The target is a ParB N-terminal domain-containing protein from Vibrio parahaemolyticus, possibly a single domain of the full protein. Its binding site combines helices, strands and loops, and the binder is an antibody Fv.

Target sequence: MMKHYTLEQIDPRQLVLDERFQSRQTQLIGNKADRAASINSRQRQLKNILTSIENGNGIREPIEAYEIYGELYVVSGFHRTEACHVFLKDNPSKVLSVPVKVYRGYTEAEAYLDSLTKNIEHRTRYSLRSV

Starting antibody: VH: DVQLQESGPSLVKPSQTLSLTCSVTGDLFPVVRLSWIRKFPGNRLEYMGYVYNGDVTFYNPSLKSRISITRDTSKNQYYLDLNSVTTEDTATYYCANGALIYWGQGTLVTVSA VL: DIVLTQSPATLSVTPGNSVSLSCRASQSISNKLHWYQQKSHESPRLLIKYASTLESGIPSRFRGRGRGTRFRLSINSVETEDFGMYFCQQSIRMPRTFGGGTKLEIK

A model of the two together, with the target as the first chain:
């Protein structure tokens, strides 16, 4: 069943990063070398996103979030959201507005299940492109 | 259900630090982000800022870096510190969740010599 | 900051009559406008979220409308418990900002 969303321009300060909506597979990265490589990749991705924001290019691919108890919980686009938070912390007077697919009227459990699905689909697409 | 309650002194002298506590009980899930709001005499409301996850903050620039919002997760308590207060900081102070749905009862703080 | 201008400042009404309150934003805020009621010695109470969505437990006599820069709160057949202050609040930009309020009082 296709879930309904609205595409909205959101101040990234309104977006919540919560570990409960992060991929379980991220938590299962096992050995020290794989964890270190994953951390380095996230740091490079964050730097690239920050550079794009600093140059005024913004965020192109929409972040995805569920509204639960009035808070917007990110289920896709954690690094893009993190980059926005870092930028705004360093530039508190700046205004930033990012595209977000906002899902309303769903439960915490539905948001969690969707977060697992989106992470799996993202990794599959990356693998196919590499082949 | 979630319940929020502000506590702290009701009288603070100019130039001192105003320090308040917000205690959170019940279901903590709706309070992923804790906000402070104040209401001045004359019914003007001002959003002061939030703390998220204990270490990520937003502070209203109008407070000119006088504000600090912190969290003690072991006690489910949140703290507001406002430095160098003047009589213009006299207000009723509220804590609320990030979406401003759940509010404490508010506490009046008077700044007077 | 986004300025929210509420009008009128005071609205006197006889219970049973209907009223309408205005909130205007200094720039477009889409539907990110929320309405609160605050009675004497109480904390603010959310009535309407996202311009038109009634919060759970709020009587259906409350209705919100608007988008962009112009918003209205209507109360159909005002009851005695409805007297107090009404505030609009925007959430599209940090810091969140509030209107100056409308006092609803008995005529």
């Amino acid at each position: 069943m296709m879930k309904h969303y609205t595409l909205e321009q959101i101040d990234p300060r309104q977006l919540v990063l919560d570990e409960r909506f992060q991929s379980r597979q991220t938590q299962l990265i096992g050995n020290k070398a794989d964890r270190a490589a994953s951390i380095n990749s996230r740091q490079r991705q964050l730097k690239n996103i920050l550079t794009s924001i600093e140059n005024g290019n913004g965020i192109r691919e929409p972040i995805e979030a569920y509204e639960i108890y009035g808070e917007l919980y990110v289920v896709s686009g954690f690094h893009r959201t993190e980059a926005c938070h870092v930028f705004l912390k360093d530039n508190p007077s700046k205004v930033l507005s990012v595209p977000v697919k906002v899902y309303r009227g769903y439960t915490e459990a539905e948001a969690y299940l969707d977060s697992l699905t989106k992470n799996i689909e993202h990794r599959t697409r990356y693998s196919l492109r590499s082949v | 259900d979630v319940q929020l309650q502000e506590s702290g002194p009701s009288l603070v002298k100019p130039s001192q630090t105003l320090s308040l506590t917000c205690s959170v009980t019940g279901d903590l899930f709706p309070v992923v982000r804790l906000s402070w709001i104040r209401k001045f005499p004359g019914n003007r409301l001002e959003y002061m800022g939030y703390v998220y996850n204990g270490d990520v903050t937003f502070y209203n620039p109008s407070l000119k870096s006088r504000i600090s919002i912190t969290r003690d997760t072991s006690k489910n308590q949140y703290y507001l510190d406002l430095n160098s207060v003047t009589t213009e900081d006299t207000a009723t102070y509220y804590c609320a969740n990030g979406a401003l749905i759940y509010w404490g009862q508010g506490t009046l703080v008077t700044v007077s010599a | 900051d986004i300025v929210l201008t509420q009008s009128p400042a005071t609205l006197s009404v006889t219970p049973g009559n209907s009223v309408s309150l205005s909130c205007r934003a200094s720039q477009s805020i889409s539907n990110k406008l929320h309405w609160y009621q605050q009675k004497s010695h109480e904390s603010p109470r959310l009535l309407i979220k996202y311009a038109s969505t009634l919060e759970s437990g709020i009587p259906s006599r409350f209705r919100g409308r608007g988008r962009g820069t112009r918003f209205r709160l209507s109360i159909n057949s005002v009851e005695t418990e409805d007297f107090g202050m009404y505030f609009c609040q925007q959430s599209i930009r940090m810091p969140r900002t509030f209107g100056g309020g409308t006092k609803l009082e008995i005529k």

Numbering is sequential along each chain. The site centers on target residues D11 through F21 and E67 through Y73. All structures and outcomes here are computed, and none has been tested experimentally. Each candidate is compared with the template, the best design so far.

## Candidate 1

Problem: What does the charge reversal VH R33E, in CDR-H1, do?

Solution: The calculation disfavors it. The arginine forms a salt bridge with target E71, hydrogen-bonds to the R13 backbone and touches Q14. The variant cannot be placed reliably, but a glutamate would plausibly repel E71.

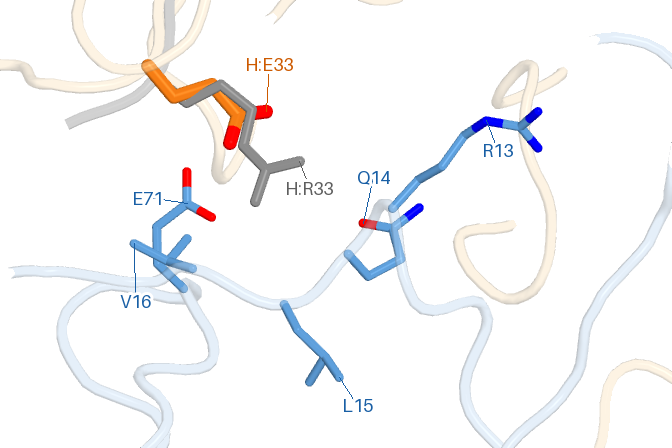
VH R33E overlaid on the template's pose near target R13, Q14 and E71, with the old side chain gray, the new one orange and target residues blue. Dashes in these pictures mark polar contacts in a single prediction; the text follows the consensus of the predictions, so the two can differ.

## Candidate 2

Problem: How does VH P30A, in CDR-H1, fare?

Solution: It is predicted to be harmless. Alanine rests against target Y69 as proline does, and VH D27 gains a hydrogen bond to that tyrosine. The proline ring seems dispensable, but the template stays.

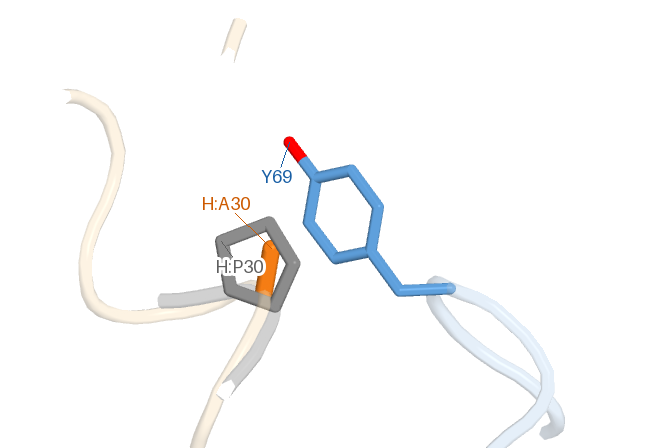
VH P30A beside target Y69.

## Candidate 3

Problem: What happens with the neutral swap VH R33Q?

Solution: Predicted affinity falls. Glutamine can donate hydrogen bonds but cannot keep the salt bridge to target E71, which this template may rely on. The variant's position is too uncertain to confirm that.

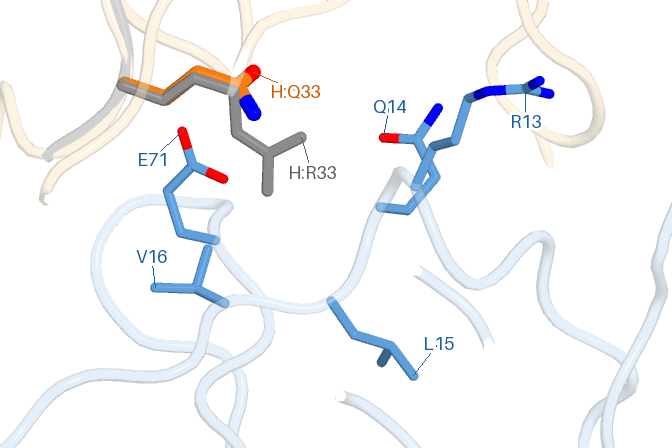
VH R33Q overlaid on the template's pose near target R13, Q14, V16 and E71.

## Candidate 4

Problem: What comes of VH G98E/I101Q in CDR-H3 together with VL M94E in CDR-L3?

Solution: The set is predicted to destabilize the complex. In the template, the VH G98 backbone bonds to target E71, and VH I101 touches Y69. VL M94 lies against target R13 and Q14 while its backbone bonds to D11. New acids near E71 and D11 may be repelled, but no dependable pose emerges and no swap can be blamed individually.

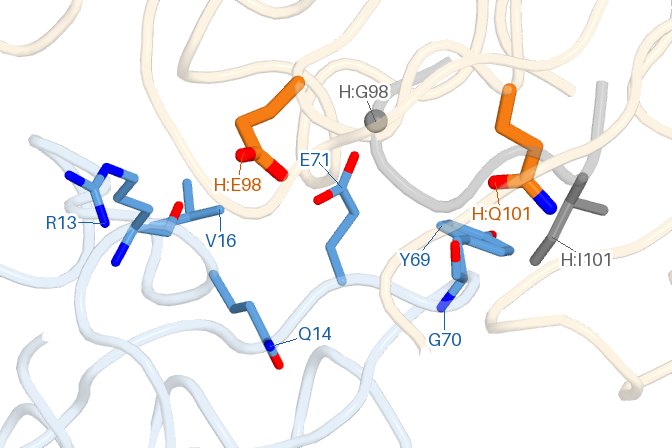
VH G98E/I101Q near target Y69, G70 and E71.

## Candidate 5

Problem: How does VH V32N, in CDR-H1, compare with the template?

Solution: It is a predicted loss. Valine nestles against target V16, E71 and Y73. Asparagine is similar in size but polar, and may not recoup the cost of shedding water in this template. Its own contacts remain unresolved.

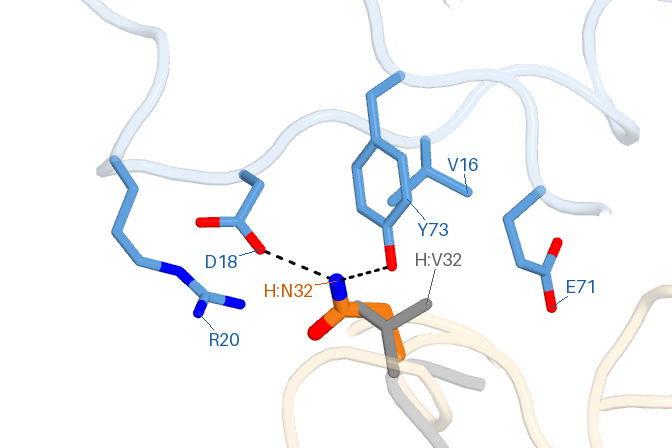
VH V32N among target V16, D18, E71 and Y73.

## Candidate 6

Problem: What does an aromatic ring from VL I92Y, in CDR-L3, do?

Solution: The calculation is indifferent. Both residues only graze target D11, so the position probably contributes little. The swap is not kept.

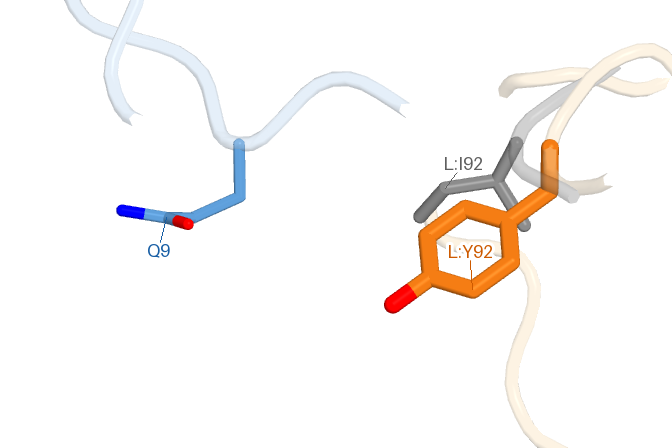
VL I92Y near target Q9.

## Candidate 7

Problem: What is the effect of VL R93K, in CDR-L3?

Solution: It is predicted to be harmful, despite preserving charge. Arginine leans on target V95, and lysine lacks its broad, flat tip. That may matter, though the variant gives no trustworthy geometry to check.

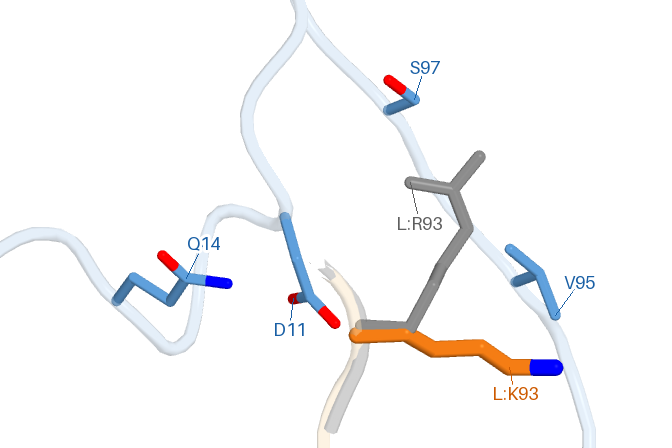
VL R93K near target D11, Q14 and V95.

## Candidate 8

Problem: What follows from removing a CDR-H1 charge with VH D27N?

Solution: Predicted affinity holds about level. Either side chain just brushes target Y69, suggesting that the charge matters little here. The template is unchanged.

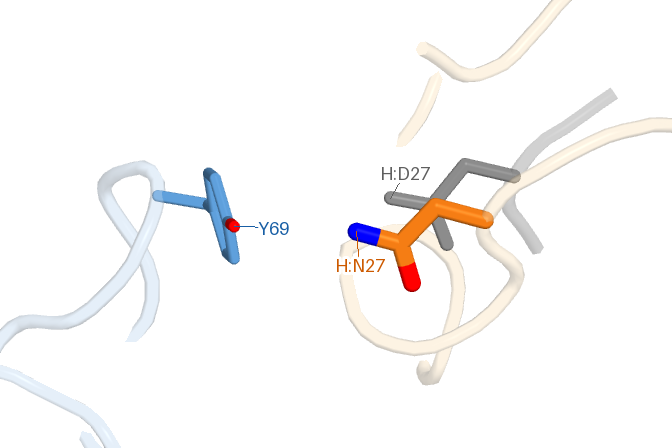
VH D27N beside target Y69.

## Candidate 9

Problem: How does VH Y52F/G98D with VL Y50W fare, spanning CDR-H2, CDR-H3 and CDR-L2?

Solution: The combination is disfavored by the calculation. In the template, VH Y52 touches target L17, and the VH G98 backbone bonds to E71. VL Y50 hydrogen-bonds to target E67 and lies against R104. Losing that hydroxyl or adding an acid near E71 could hurt, but the swaps are not separated and the resulting pose is uncertain.

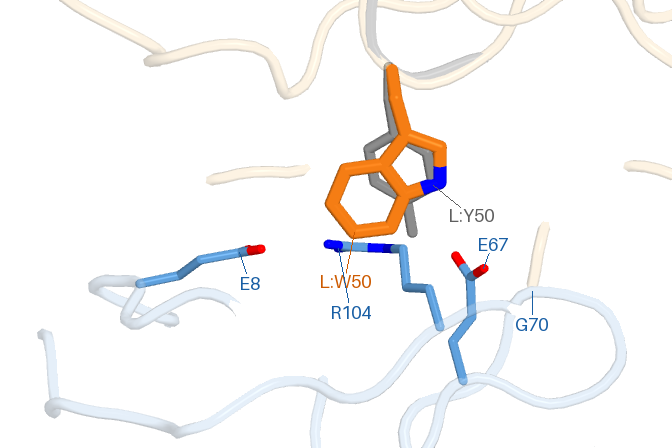
VL Y50W overlaid on the template's pose near target E8, E67 and R104.

## Candidate 10

Problem: What results from VH L28S/P30A/F58Y, across CDR-H1 and CDR-H2?

Solution: This is a predicted gain and becomes the template. VH L28 has no lasting contact, whereas serine hydrogen-bonds to target R20 through both backbone and side chain. VH A30 still meets target Y69, and VH Y58 keeps the aromatic contact with R13.

Nearby, VH D27 bonds to target Y69 but approaches the like-charged E108, and VH F29 loses touch with target I68. Since P30A alone is neutral, the serine is an appealing explanation, though it is not isolated.

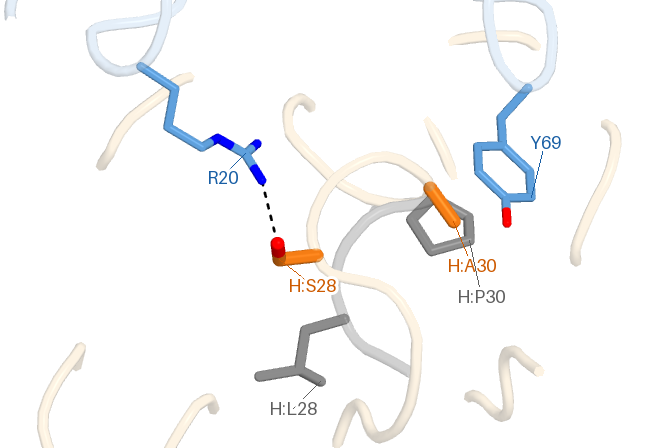
VH L28S/P30A beside target R20 and Y69.

## Candidate 11

Problem: What does the shortening swap VH I101V do in CDR-H3?

Solution: It is predicted to be harmless and is not adopted. Both side chains merely skim target Y69 and G70. VL R96 loses its hydrogen bond to target Q14 at no evident cost.

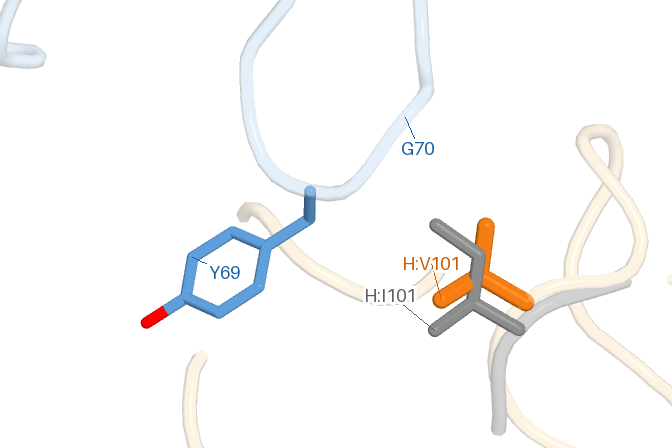
VH I101V near target Y69 and G70.

## Candidate 12

Problem: How does VH R33Q fare on the current template?

Solution: Predicted affinity rises, and the swap is kept. Glutamine retains the bond to the target R13 backbone and adds contact with V16. The salt bridge to E71 disappears, but VH N97 now hydrogen-bonds to that glutamate. VH V32 loses contact with target E71, and VL R96 with Q14.

The contrast with candidate 3 suggests that the intervening swaps, perhaps through anchoring at target R20, make the salt bridge expendable.

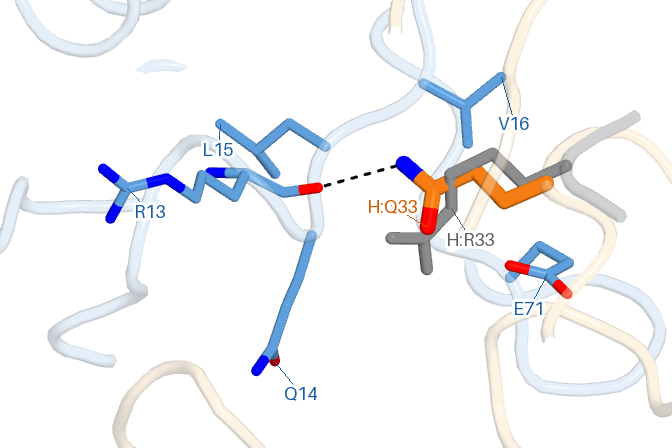
VH R33Q among target R13, Q14, V16 and E71.

## Candidate 13

Problem: What does VH V32N do with Q33 beside it?

Solution: It is predicted to stabilize the complex and joins the template. Asparagine preserves valine's contacts with target V16 and Y73, adds a hydrogen bond to D18, and bonds to E71 through its backbone.

VH Q33 gains contact with target Q14 and a backbone bond to E71, replacing bonds to E71 from VH N97 and A99. VH Y52 trades a bond to the target L17 backbone for one to H85. Unlike in candidate 5, the reshaped loop apparently gives the amide a polar partner.

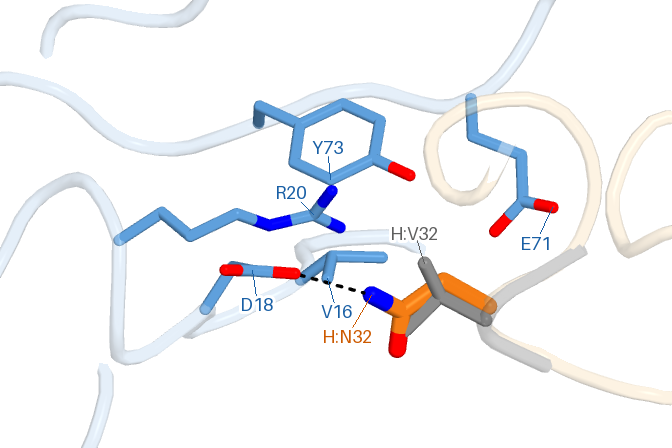
VH V32N among target V16, D18, E71 and Y73.

## Candidate 14

Problem: What comes of VH Y52D/D55G in CDR-H2 plus VH I101L in CDR-H3?

Solution: The set is favored by the calculation and carried forward. VH Y52 touches target V16 and L17 and hydrogen-bonds to H85, while aspartate makes no persistent contact. VH position 55 stays off the target, and VH L101 only grazes Y69. These contacts do not explain the gain, and no single swap can be credited.

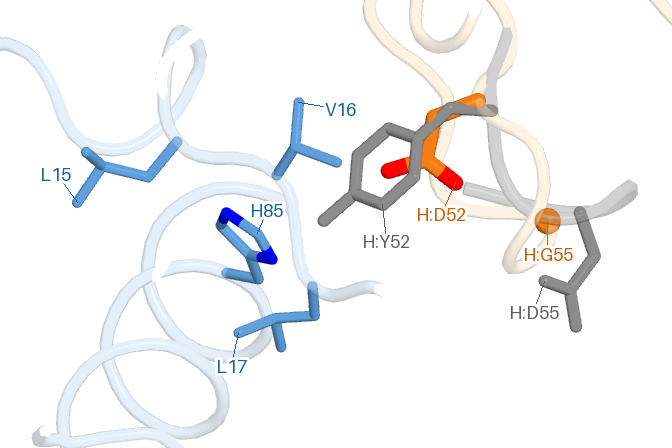
VH Y52D/D55G near target V16, L17 and H85.

## What the target wants

Candidate 14 is the best design, a large predicted gain over the start with a confidently modelled interface. It carries VH L28S/P30A/V32N/R33Q/Y52D/D55G/F58Y/I101L.

Final antibody: VH: DVQLQESGPSLVKPSQTLSLTCSVTGDSFAVNQLSWIRKFPGNRLEYMGYVDNGGVTYYNPSLKSRISITRDTSKNQYYLDLNSVTTEDTATYYCANGALLYWGQGTLVTVSA VL: DIVLTQSPATLSVTPGNSVSLSCRASQSISNKLHWYQQKSHESPRLLIKYASTLESGIPSRFRGRGRGTRFRLSINSVETEDFGMYFCQQSIRMPRTFGGGTKLEIK

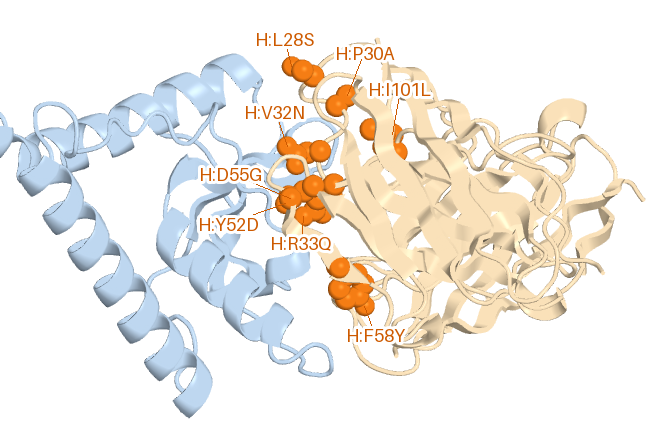
The final complex, with the target pale blue, the binder pale orange and side chains that differ from the start as orange spheres.

The predictions favor an interface led by CDR-H1. A small hydroxyl at VH 28 meets target R20, and the VH F29 ring lies among target R20, F21, Y69, Y73 and E108. Neutral amides at VH 32 and 33 engage target D18, the R13 backbone and E71, but are favored only after the surrounding swaps.

Support comes from VH Y50 and Y58 at target R13, and from the VH G98 backbone at E71. VL K32 pairs with target E8, VL Y50 bonds to E67 and R104, and VL M94 covers D11, R13 and Q14. VH 27, 30 and 101 and VL 92 tolerate the single swaps tried.

On the starting template, the predictions argue against glutamate at VH 33 and lysine in place of VL R93. Acids at VH 98 or VL 94 and tryptophan at VL 50 also warrant caution, although they appear only within disfavored combinations.